Designing a nanobody against an Acidobacteriales periplasmic protein

A tyrosine is the only aromatic residue in this mostly helical site. It belongs to the P pilus assembly/Cpx signaling pathway, periplasmic inhibitor/zinc-resistance associated protein of Acidobacteriales bacterium 59-55, and the sequence used may be just one domain. All structures and binding effects here are model predictions, not experimental findings.

Target sequence: MSSKLNLTDDQKAKITPIIADRQTQMRALMADTSGRRLRKARKAKSIMSDSDKKIQAVLTSDQRKTYAQMKEQRKEQLQERRQQHAGSDMQ

Starting nanobody: EVQLVESGGGLVQPGGSLRLSCAASGYTGDIYYTGWYRQAPGKGREFVAAILSNGITVYADSVKGRFTISRDNSKNTVYLQMNSLRAEDTAVYYCAAVEGIFFAGDYWGQGTQVTVSS

The two are predicted to dock like this:
């Protein structure tokens, strides 16, 4: 899975805090009960986009190509899950 | 599914030490890292330390030199050794495991309270 990127140890060390920050923000967003689902979805996309940009800055150009393929595969998986769970993006 | 069980929290004086444990079970996929977060009252949850599947460790700047994360693979347990504790280390500490890099699923423990007070 993640081994397809062949990340170096240095790259892994740089990416880990980026992932940690993303997960912290996502957890805070999911814990906020005052927001509407659409607003939460937009914020979640923003959090993912910001972390994605930082991750790509750590990757080589060849790794970015592989990363783009992995993102497309994941997008297809999430679309299938949403179709199965219409009306419940948060559960 | 993955279950994470934390232990080792408590009350300690400034300058003291505590060791937190996170026992994991039920892993079915590749884990990118296992680590610790903490949340003080009225604040957001923040990253503390992580150990990657290949053994690399990563620390938040605020804890470097004072905290050490380690793992016992035979027990599927991750430890956080906390030395030179300060009042600002007071928080609920959560163990978390993160799968994958991109659209990571995560698993969280229930949290264990660490209180540093004289």
């Amino acid at each position: 899975m993640s081994s397809k990127l062949n990340l170096t140890d240095d790259q892994k060390a740089k990416i880990t805090p980026i992932i940690a920050d993303r997960q912290t923000q996502m957890r805070a967003l999911m814990a906020d009960t005052s927001g509407r689902r659409l607003r939460k979805a937009r914020k979640a996309k923003s959090i993912m986009s910001d972390s994605d940009k930082k991750i790509q800055a750590v990757l080589t150009s060849d790794q970015r190509k592989t990363y783009a393929q992995m993102k497309e595969q994941r997008k297809e998986q999430l679309q299938e899950r949403r179709q199965q769970h219409a009306g419940s993006d948060m559960q | 599914e993955v279950q994470l069980v934390e232990s080792g929290g408590g009350l300690v004086q400034p300058g003291g030490s505590l060791r937190l444990s996170c026992a994991a079970s039920g892993y079915t996929g590749d884990i990118y890292y296992t680590g610790w977060y903490r949340q003080a009252p009225g604040k957001g949850r923040e990253f503390v330390a992580a150990i990657l599947s290949n053994g690399i460790t990563v620390y938040a700047d605020s804890v470097k030199g004072r905290f050490t994360i380690s793992r016992d693979n035979s027990k599927n347990t991750v430890y956080l050794q906390m030395n030179s504790l300060r009042a600002e280390d007071t928080a609920v500490y959560y163990c978390a495991a993160v799968e994958g890099i991109f659209f990571a699923g995560d698993y969280w423990g229930q949290g264990t309270q660490v209180t540093v007070s004289s």

Residues are numbered sequentially along each chain, without an antibody numbering scheme. Every swap is in the nanobody, and each mutant is built on and compared with the best design so far, called the template.

1. What does Asp30Glu do in CDR1? Predicted binding stays about the same. Asp30 only grazes the target's Met1, whereas the longer glutamate hydrogen-bonds to its backbone, and the binder's Asp106 settles against the target's Gln23. A bond to a chain end, which is probably mobile, may be worth little. The starting design remains the template.

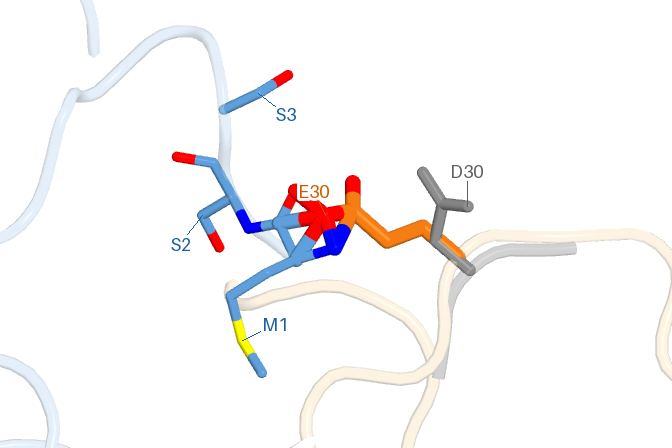
Asp30Glu beside the target's Met1, Ser2 and Ser3, with the old side chain gray, the new one orange and target residues blue. Throughout, dashed lines are the polar contacts of just the one model drawn; the text goes by what most predictions agree on, which may be fewer bonds.

2. How does Asp30Tyr + Phe103His, spanning CDR1 and CDR3, compare? The modelled interaction is essentially unchanged. Tyr30 has no lasting contact with the target. Phe103 lies against the target's Met48 and Arg74, while the smaller, more polar histidine just brushes Met48. Neither original contact seems essential, and neither swap is kept.

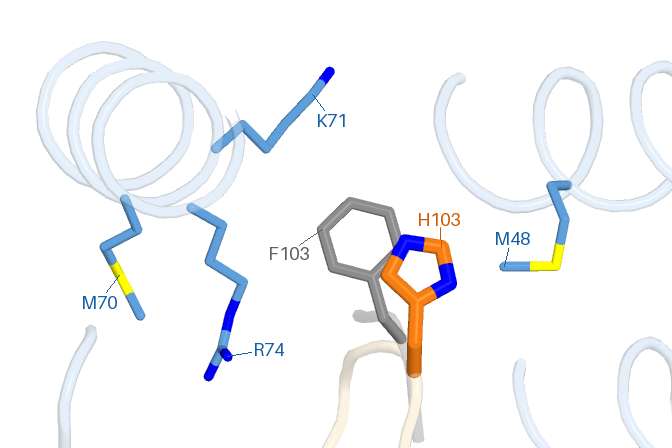
Phe103His with the target's Met48, Met70, Lys71 and Arg74.

3. What happens with Phe103Val alone? This mutant draws level with the template in silico. Valine is too short to keep the ring's contacts with the target's Met48 and Arg74, and finds no others. That suggests the ring contributes little overall. The template stands.

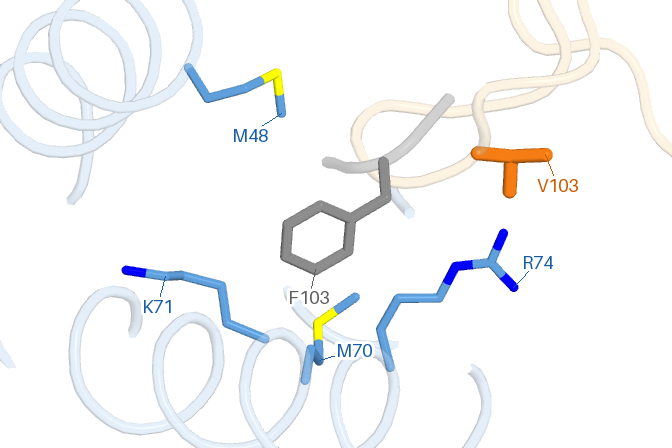
Phe103Val near the target's Met48, Met70, Lys71 and Arg74.

4. What comes of Asp30Val + Leu52Gln? Predicted binding is much weaker, and the mutant cannot be placed reliably on the target. In the template, Leu52 of CDR2 rests against the target's Lys12 and Thr16, whose carbon atoms suit a nonpolar neighbor. Since position 30 has tolerated other residues, the polar glutamine is the likelier cause, though it is not tested alone. Both swaps are dropped.

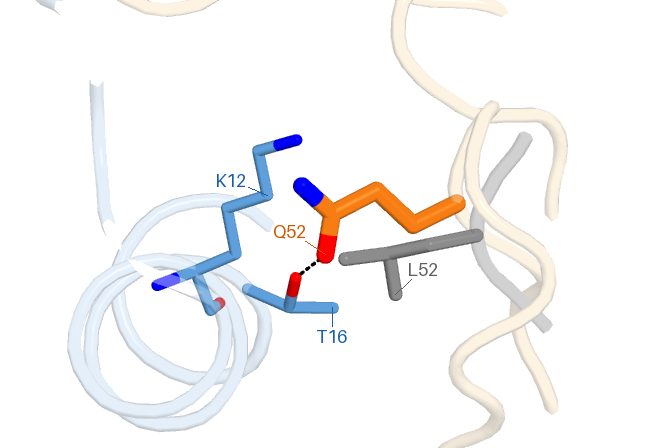
Leu52Gln with the target's Lys12 and Thr16.

5. How does the design respond to Tyr33Leu + Asp106Glu? It underperforms badly in silico, with no dependable binding geometry. Tyr33 of CDR1 ordinarily leans on the target's Thr16, while Asp106 of CDR3 hydrogen-bonds to the target's Gln23 and forms a salt bridge with its Arg27. Losing the flat ring or lengthening the acid could each spoil the fit, so the template keeps both originals.

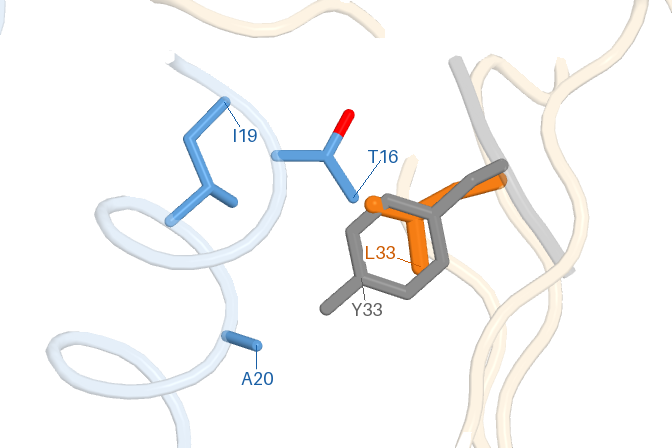
Tyr33Leu beside the target's Thr16, Ile19 and Ala20.

6. Where does Val58Leu + Gly100Thr lead? The modelled interaction gets weaker, and the docking is uncertain. Val58 of CDR2 fits against the target's Ala13 and Thr16, and Gly100 of CDR3 skims its Met1. Both swaps add bulk, which might crowd the helix or restrict the loop's bend. Neither is carried forward.

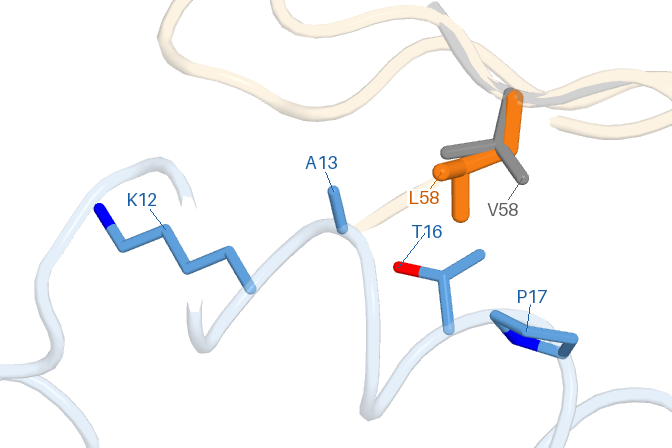
Val58Leu, laid onto the earlier design's pose, with the target's Lys12, Ala13, Thr16 and Pro17.

7. What about Leu52Tyr + Ile101Met? Predicted binding is weaker, and no trustworthy complex emerges. Tyrosine may be too large for Leu52's place against the target's Lys12 and Thr16. In CDR3, Ile101 hydrogen-bonds through its backbone to the target's Arg22; methionine could do so too, but being unbranched it may hold the loop differently. The template is retained.

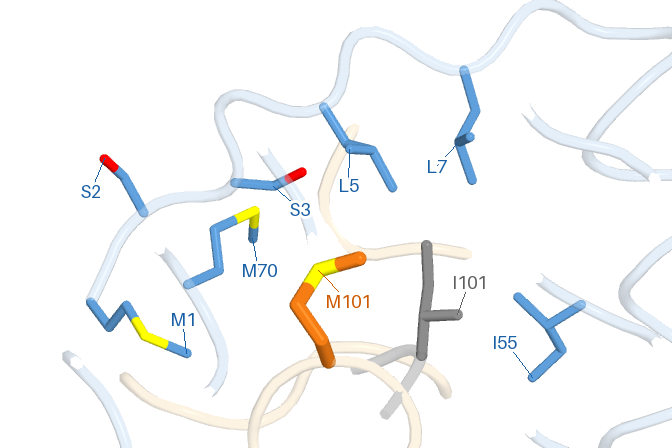
Ile101Met among the target's Met1, Leu5, Leu7, Ile55 and Met70.

8. How does Asp30Pro + Asn54Tyr fare? The modelled interaction gets far weaker, leaving the nanobody's position unresolved. Proline constrains the CDR1 backbone near the target's Met1, and tyrosine replaces the small CDR2 amide that hydrogen-bonds to the target's Asp9. Stiffness, bulk or the missing bond could be responsible. The pair is discarded.

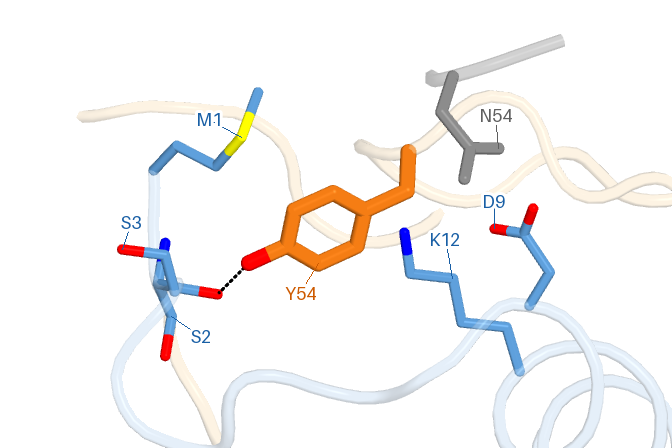
Asn54Tyr with the target's Asp9, Lys12 and N-terminal residues.

9. What is the effect of Gly100Pro + Ile101Pro in CDR3? The mutant falls far short of the template in silico and has no convincing placement. Consecutive prolines sharply limit the shapes a loop can take. They plausibly pull the binder's backbone away from its hydrogen bond with the target's Arg22, and both are left behind.

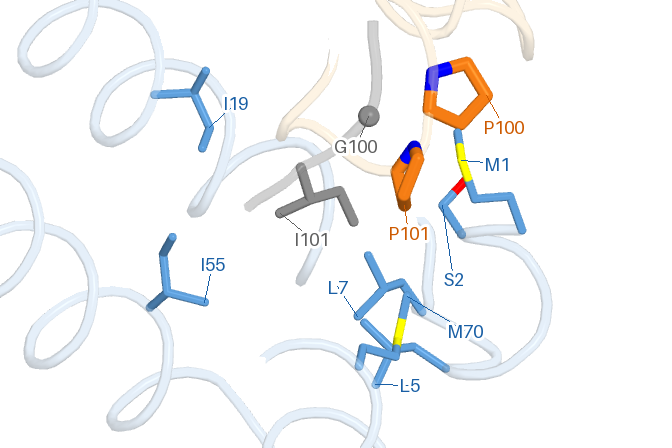
Gly100Pro + Ile101Pro, laid onto the earlier design's pose, near the target's Met1, Leu5, Leu7 and Ile19.

10. What follows from Asn54Ser + Phe103Leu? Predicted binding hardly moves. Ser54 gives up the hydrogen bond to the target's Asp9 and only brushes its Lys12, while Leu103 keeps the target's Arg74 but loses Met48. Elsewhere, the binder's Tyr32, Tyr37 and Arg45 gain contact with the target's Ser2, Thr24 and Arg27, respectively. The Asp9 bond looks dispensable, or these gains offset it. The template stays.

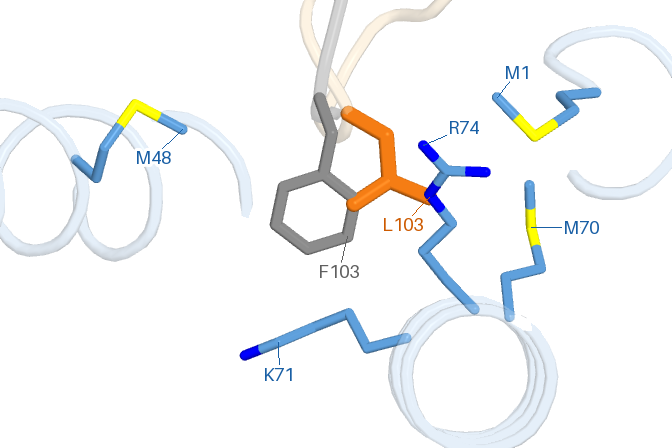
Phe103Leu with the target's Met48, Met70, Lys71 and Arg74.

11. What does Tyr33Phe + Ala104Gln bring? The modelled interaction gets stronger. Where Tyr33 meets only the target's Thr16, Phe33 also covers Ile19 and Ala20, a nonpolar patch suited to a ring without a hydroxyl. In CDR3, position 104 trades faint contact with the target's Arg22 and Gln23 for faint contact with Arg74. The binder's framework Tyr37 now hydrogen-bonds to the target's Gln23 and touches Thr24, and the binder's Val98 also meets Gln23. The contacts point toward Phe33, but neither swap is isolated. This mutant becomes the template.

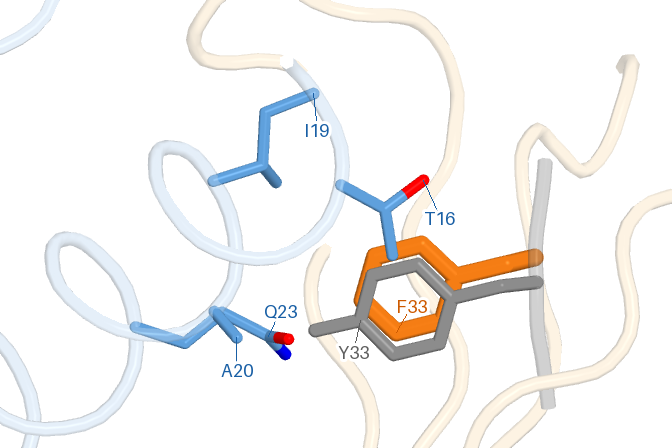
Tyr33Phe beside the target's Thr16, Ile19, Ala20 and Gln23.

12. How does Tyr32Gln + Ile56Lys perform? It underperforms by a wide margin in silico, and its orientation is unreliable. In the current template, Tyr32 of CDR1 lies against the target's Ile19, and Ile56 of CDR2 against its Asp9. Lysine might pair with that aspartate, but it also brings positive charge near the target's Lys12. Both swaps replace packing surfaces with flexible polar chains, a possible reason for the loss. Neither is adopted.

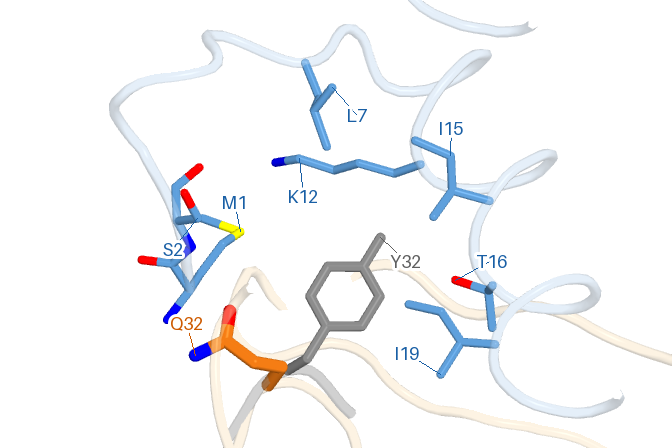
Tyr32Gln, laid onto the earlier design's pose, with the target's Lys12, Ile15, Thr16 and Ile19.

13. What does Phe102Leu do by itself in CDR3? Predicted binding is about equal to the template's. Leucine meets the same target residues as phenylalanine: Tyr67, Met70 and Lys71. A nonpolar side chain apparently serves here without being aromatic, even beside the target's tyrosine. With nothing gained, the template keeps Phe102.

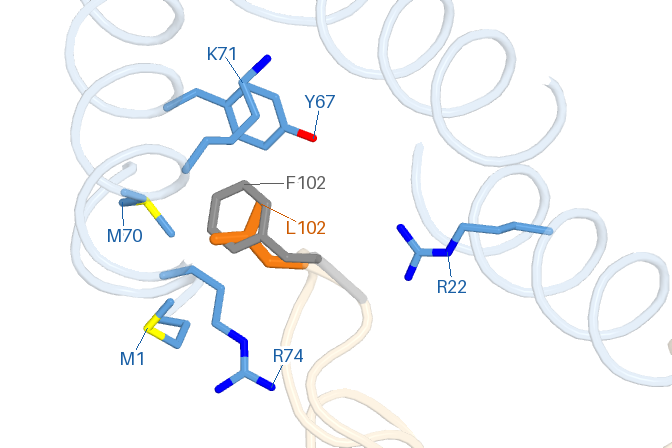
Phe102Leu with the target's Tyr67, Met70, Lys71 and Arg74.

14. And Ala50Ser + Phe102Tyr? The modelled interaction gets much weaker, with no well-defined complex. Each swap adds a hydroxyl: one in CDR2, where Ala50 grazes the target's Thr16, and one where Phe102 nestles against the target's Tyr67, Met70 and Lys71. Burying either without a hydrogen-bond partner could be costly. Both are set aside.

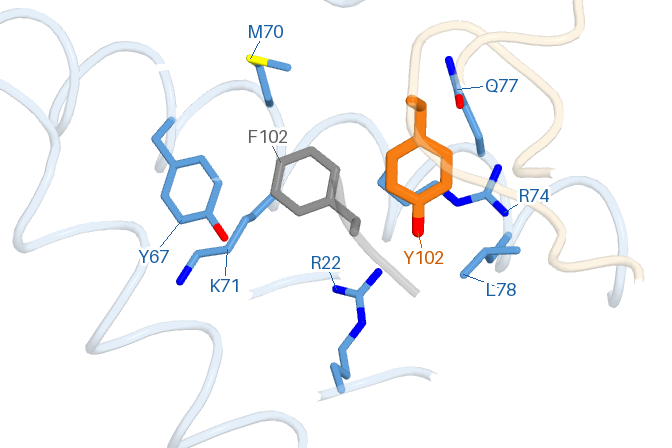
Phe102Tyr, laid onto the earlier design's pose, near the target's Tyr67, Met70, Lys71 and Arg74.

15. What results from Tyr32Ser + Ile101Val? Predicted binding is far weaker, and the arrangement of the two chains is uncertain. The template's Tyr32 and Ile101 both touch the target's Ile19; Ile101 also meets its Tyr67 and keeps the backbone bond to Arg22. Shrinking both side chains probably leaves this hydrophobic region underfilled, although their shares cannot be separated. The template is unchanged.

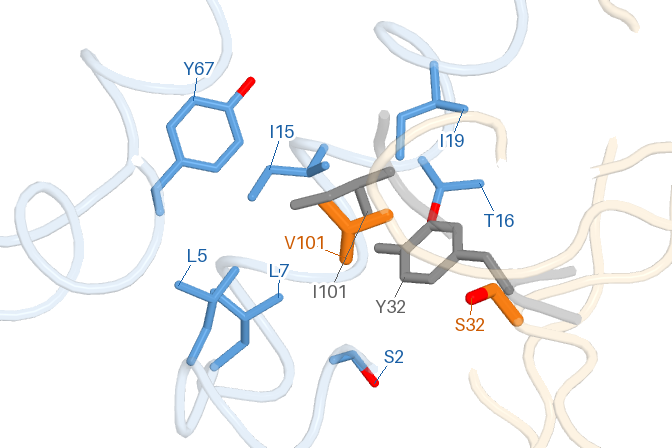
Tyr32Ser + Ile101Val with the target's Leu5, Leu7, Ile15, Ile19 and Tyr67.

16. What does Ser53Arg do in CDR2? In silico, it makes no real difference. Neither serine nor arginine holds a contact with the target, so the added length and charge presumably sit in solvent. The swap is not kept.

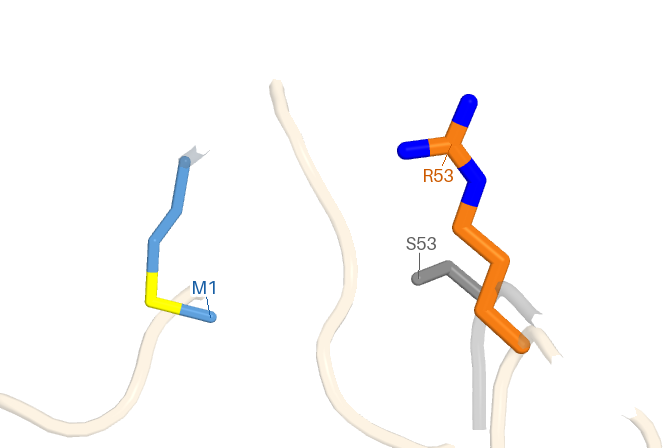
Ser53Arg with the target's Met1.

17. How does Ile56Leu + Gln104Trp measure up? The modelled interaction holds roughly steady. Leu56 keeps the target's Asp9 and also reaches Lys12 and Ala13, while Trp104 loses glutamine's light touch on the target's Arg74. The effects may cancel, or both may be small. The template stays in place.

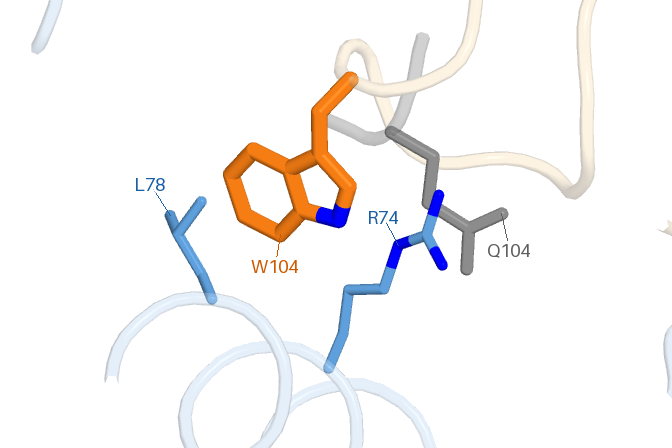
Gln104Trp near the target's Arg74 and Leu78.

18. What happens with Phe102Leu + Phe103Gly? This mutant outperforms the template in silico. Leu102 keeps the target's Tyr67, Met70 and Lys71 and adds Arg74, which Phe103 previously lay against. Gly103 only skims the target's Arg22, Met48 and Arg74. Because Phe102Leu alone is neutral, the gain appears to need the glycine, by itself or together with leucine, perhaps because it lets the loop settle closer. Both swaps enter the template.

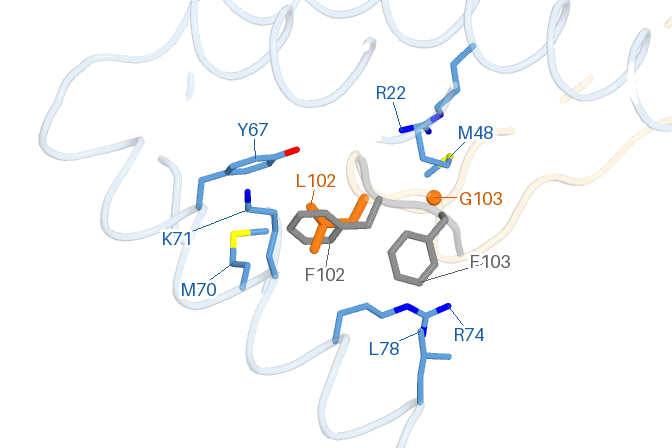
Phe102Leu + Phe103Gly with the target's Arg22, Met48, Tyr67, Met70, Lys71 and Arg74.

19. What is the effect of Tyr32Phe in CDR1? Predicted binding is stronger. Tyr32 rests against the target's Ile19, whereas Phe32 also reaches Lys12 and Ile15. Removing the hydroxyl is the only change, and it likely lets the ring sit more snugly among the isoleucines and the lysine's carbon chain. The swap is kept.

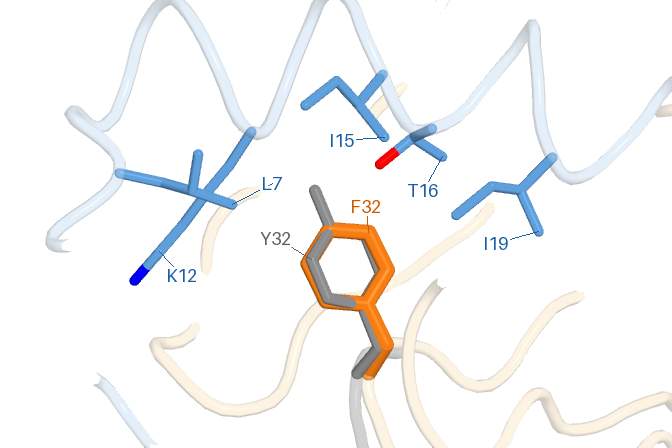
Tyr32Phe among the target's Leu7, Lys12, Ile15, Thr16 and Ile19.

That mutant is the best design overall, carrying Tyr32Phe + Tyr33Phe + Phe102Leu + Phe103Gly + Ala104Gln. Its predicted binding is much stronger than the starting nanobody's, though the modelled interface is only moderately certain.

Final nanobody: EVQLVESGGGLVQPGGSLRLSCAASGYTGDIFFTGWYRQAPGKGREFVAAILSNGITVYADSVKGRFTISRDNSKNTVYLQMNSLRAEDTAVYYCAAVEGILGQGDYWGQGTQVTVSS

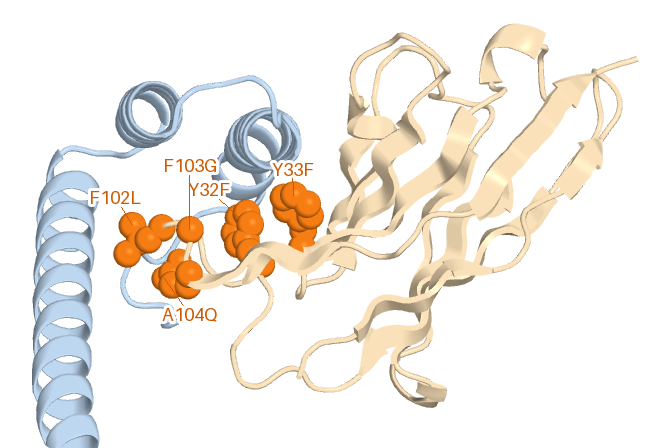
The whole final complex, with the target pale blue, the binder pale orange and side chains that differ from the start as orange spheres.

So what does this target want? The predictions favor nonpolar cover for its helix from Lys12 to Ala20: phenylalanines at binder positions 32 and 33, flanked by Leu52 and Val58. In CDR3, they favor Ile101 between the target's Ile19 and Tyr67, with its backbone bonded to Arg22, followed by Leu102 against the target's Tyr67, Met70 and Lys71, and glycine at 103. The binder's Tyr37 supplies a hydrogen bond to the target's Gln23, which the binder's Val98, Asp106 and Trp108 also touch. Binder positions 30, 53 and 104 accept quite different side chains.

The predictions disfavor mutants with small or flexible polar residues at binder position 32, glutamine or tyrosine at 52, replacements for Ile101, prolines in the CDR loops, or added hydroxyls at 50 and 102. Each of these warnings comes from paired swaps without a reliable structure, so it is firmer for the pair than for either residue alone.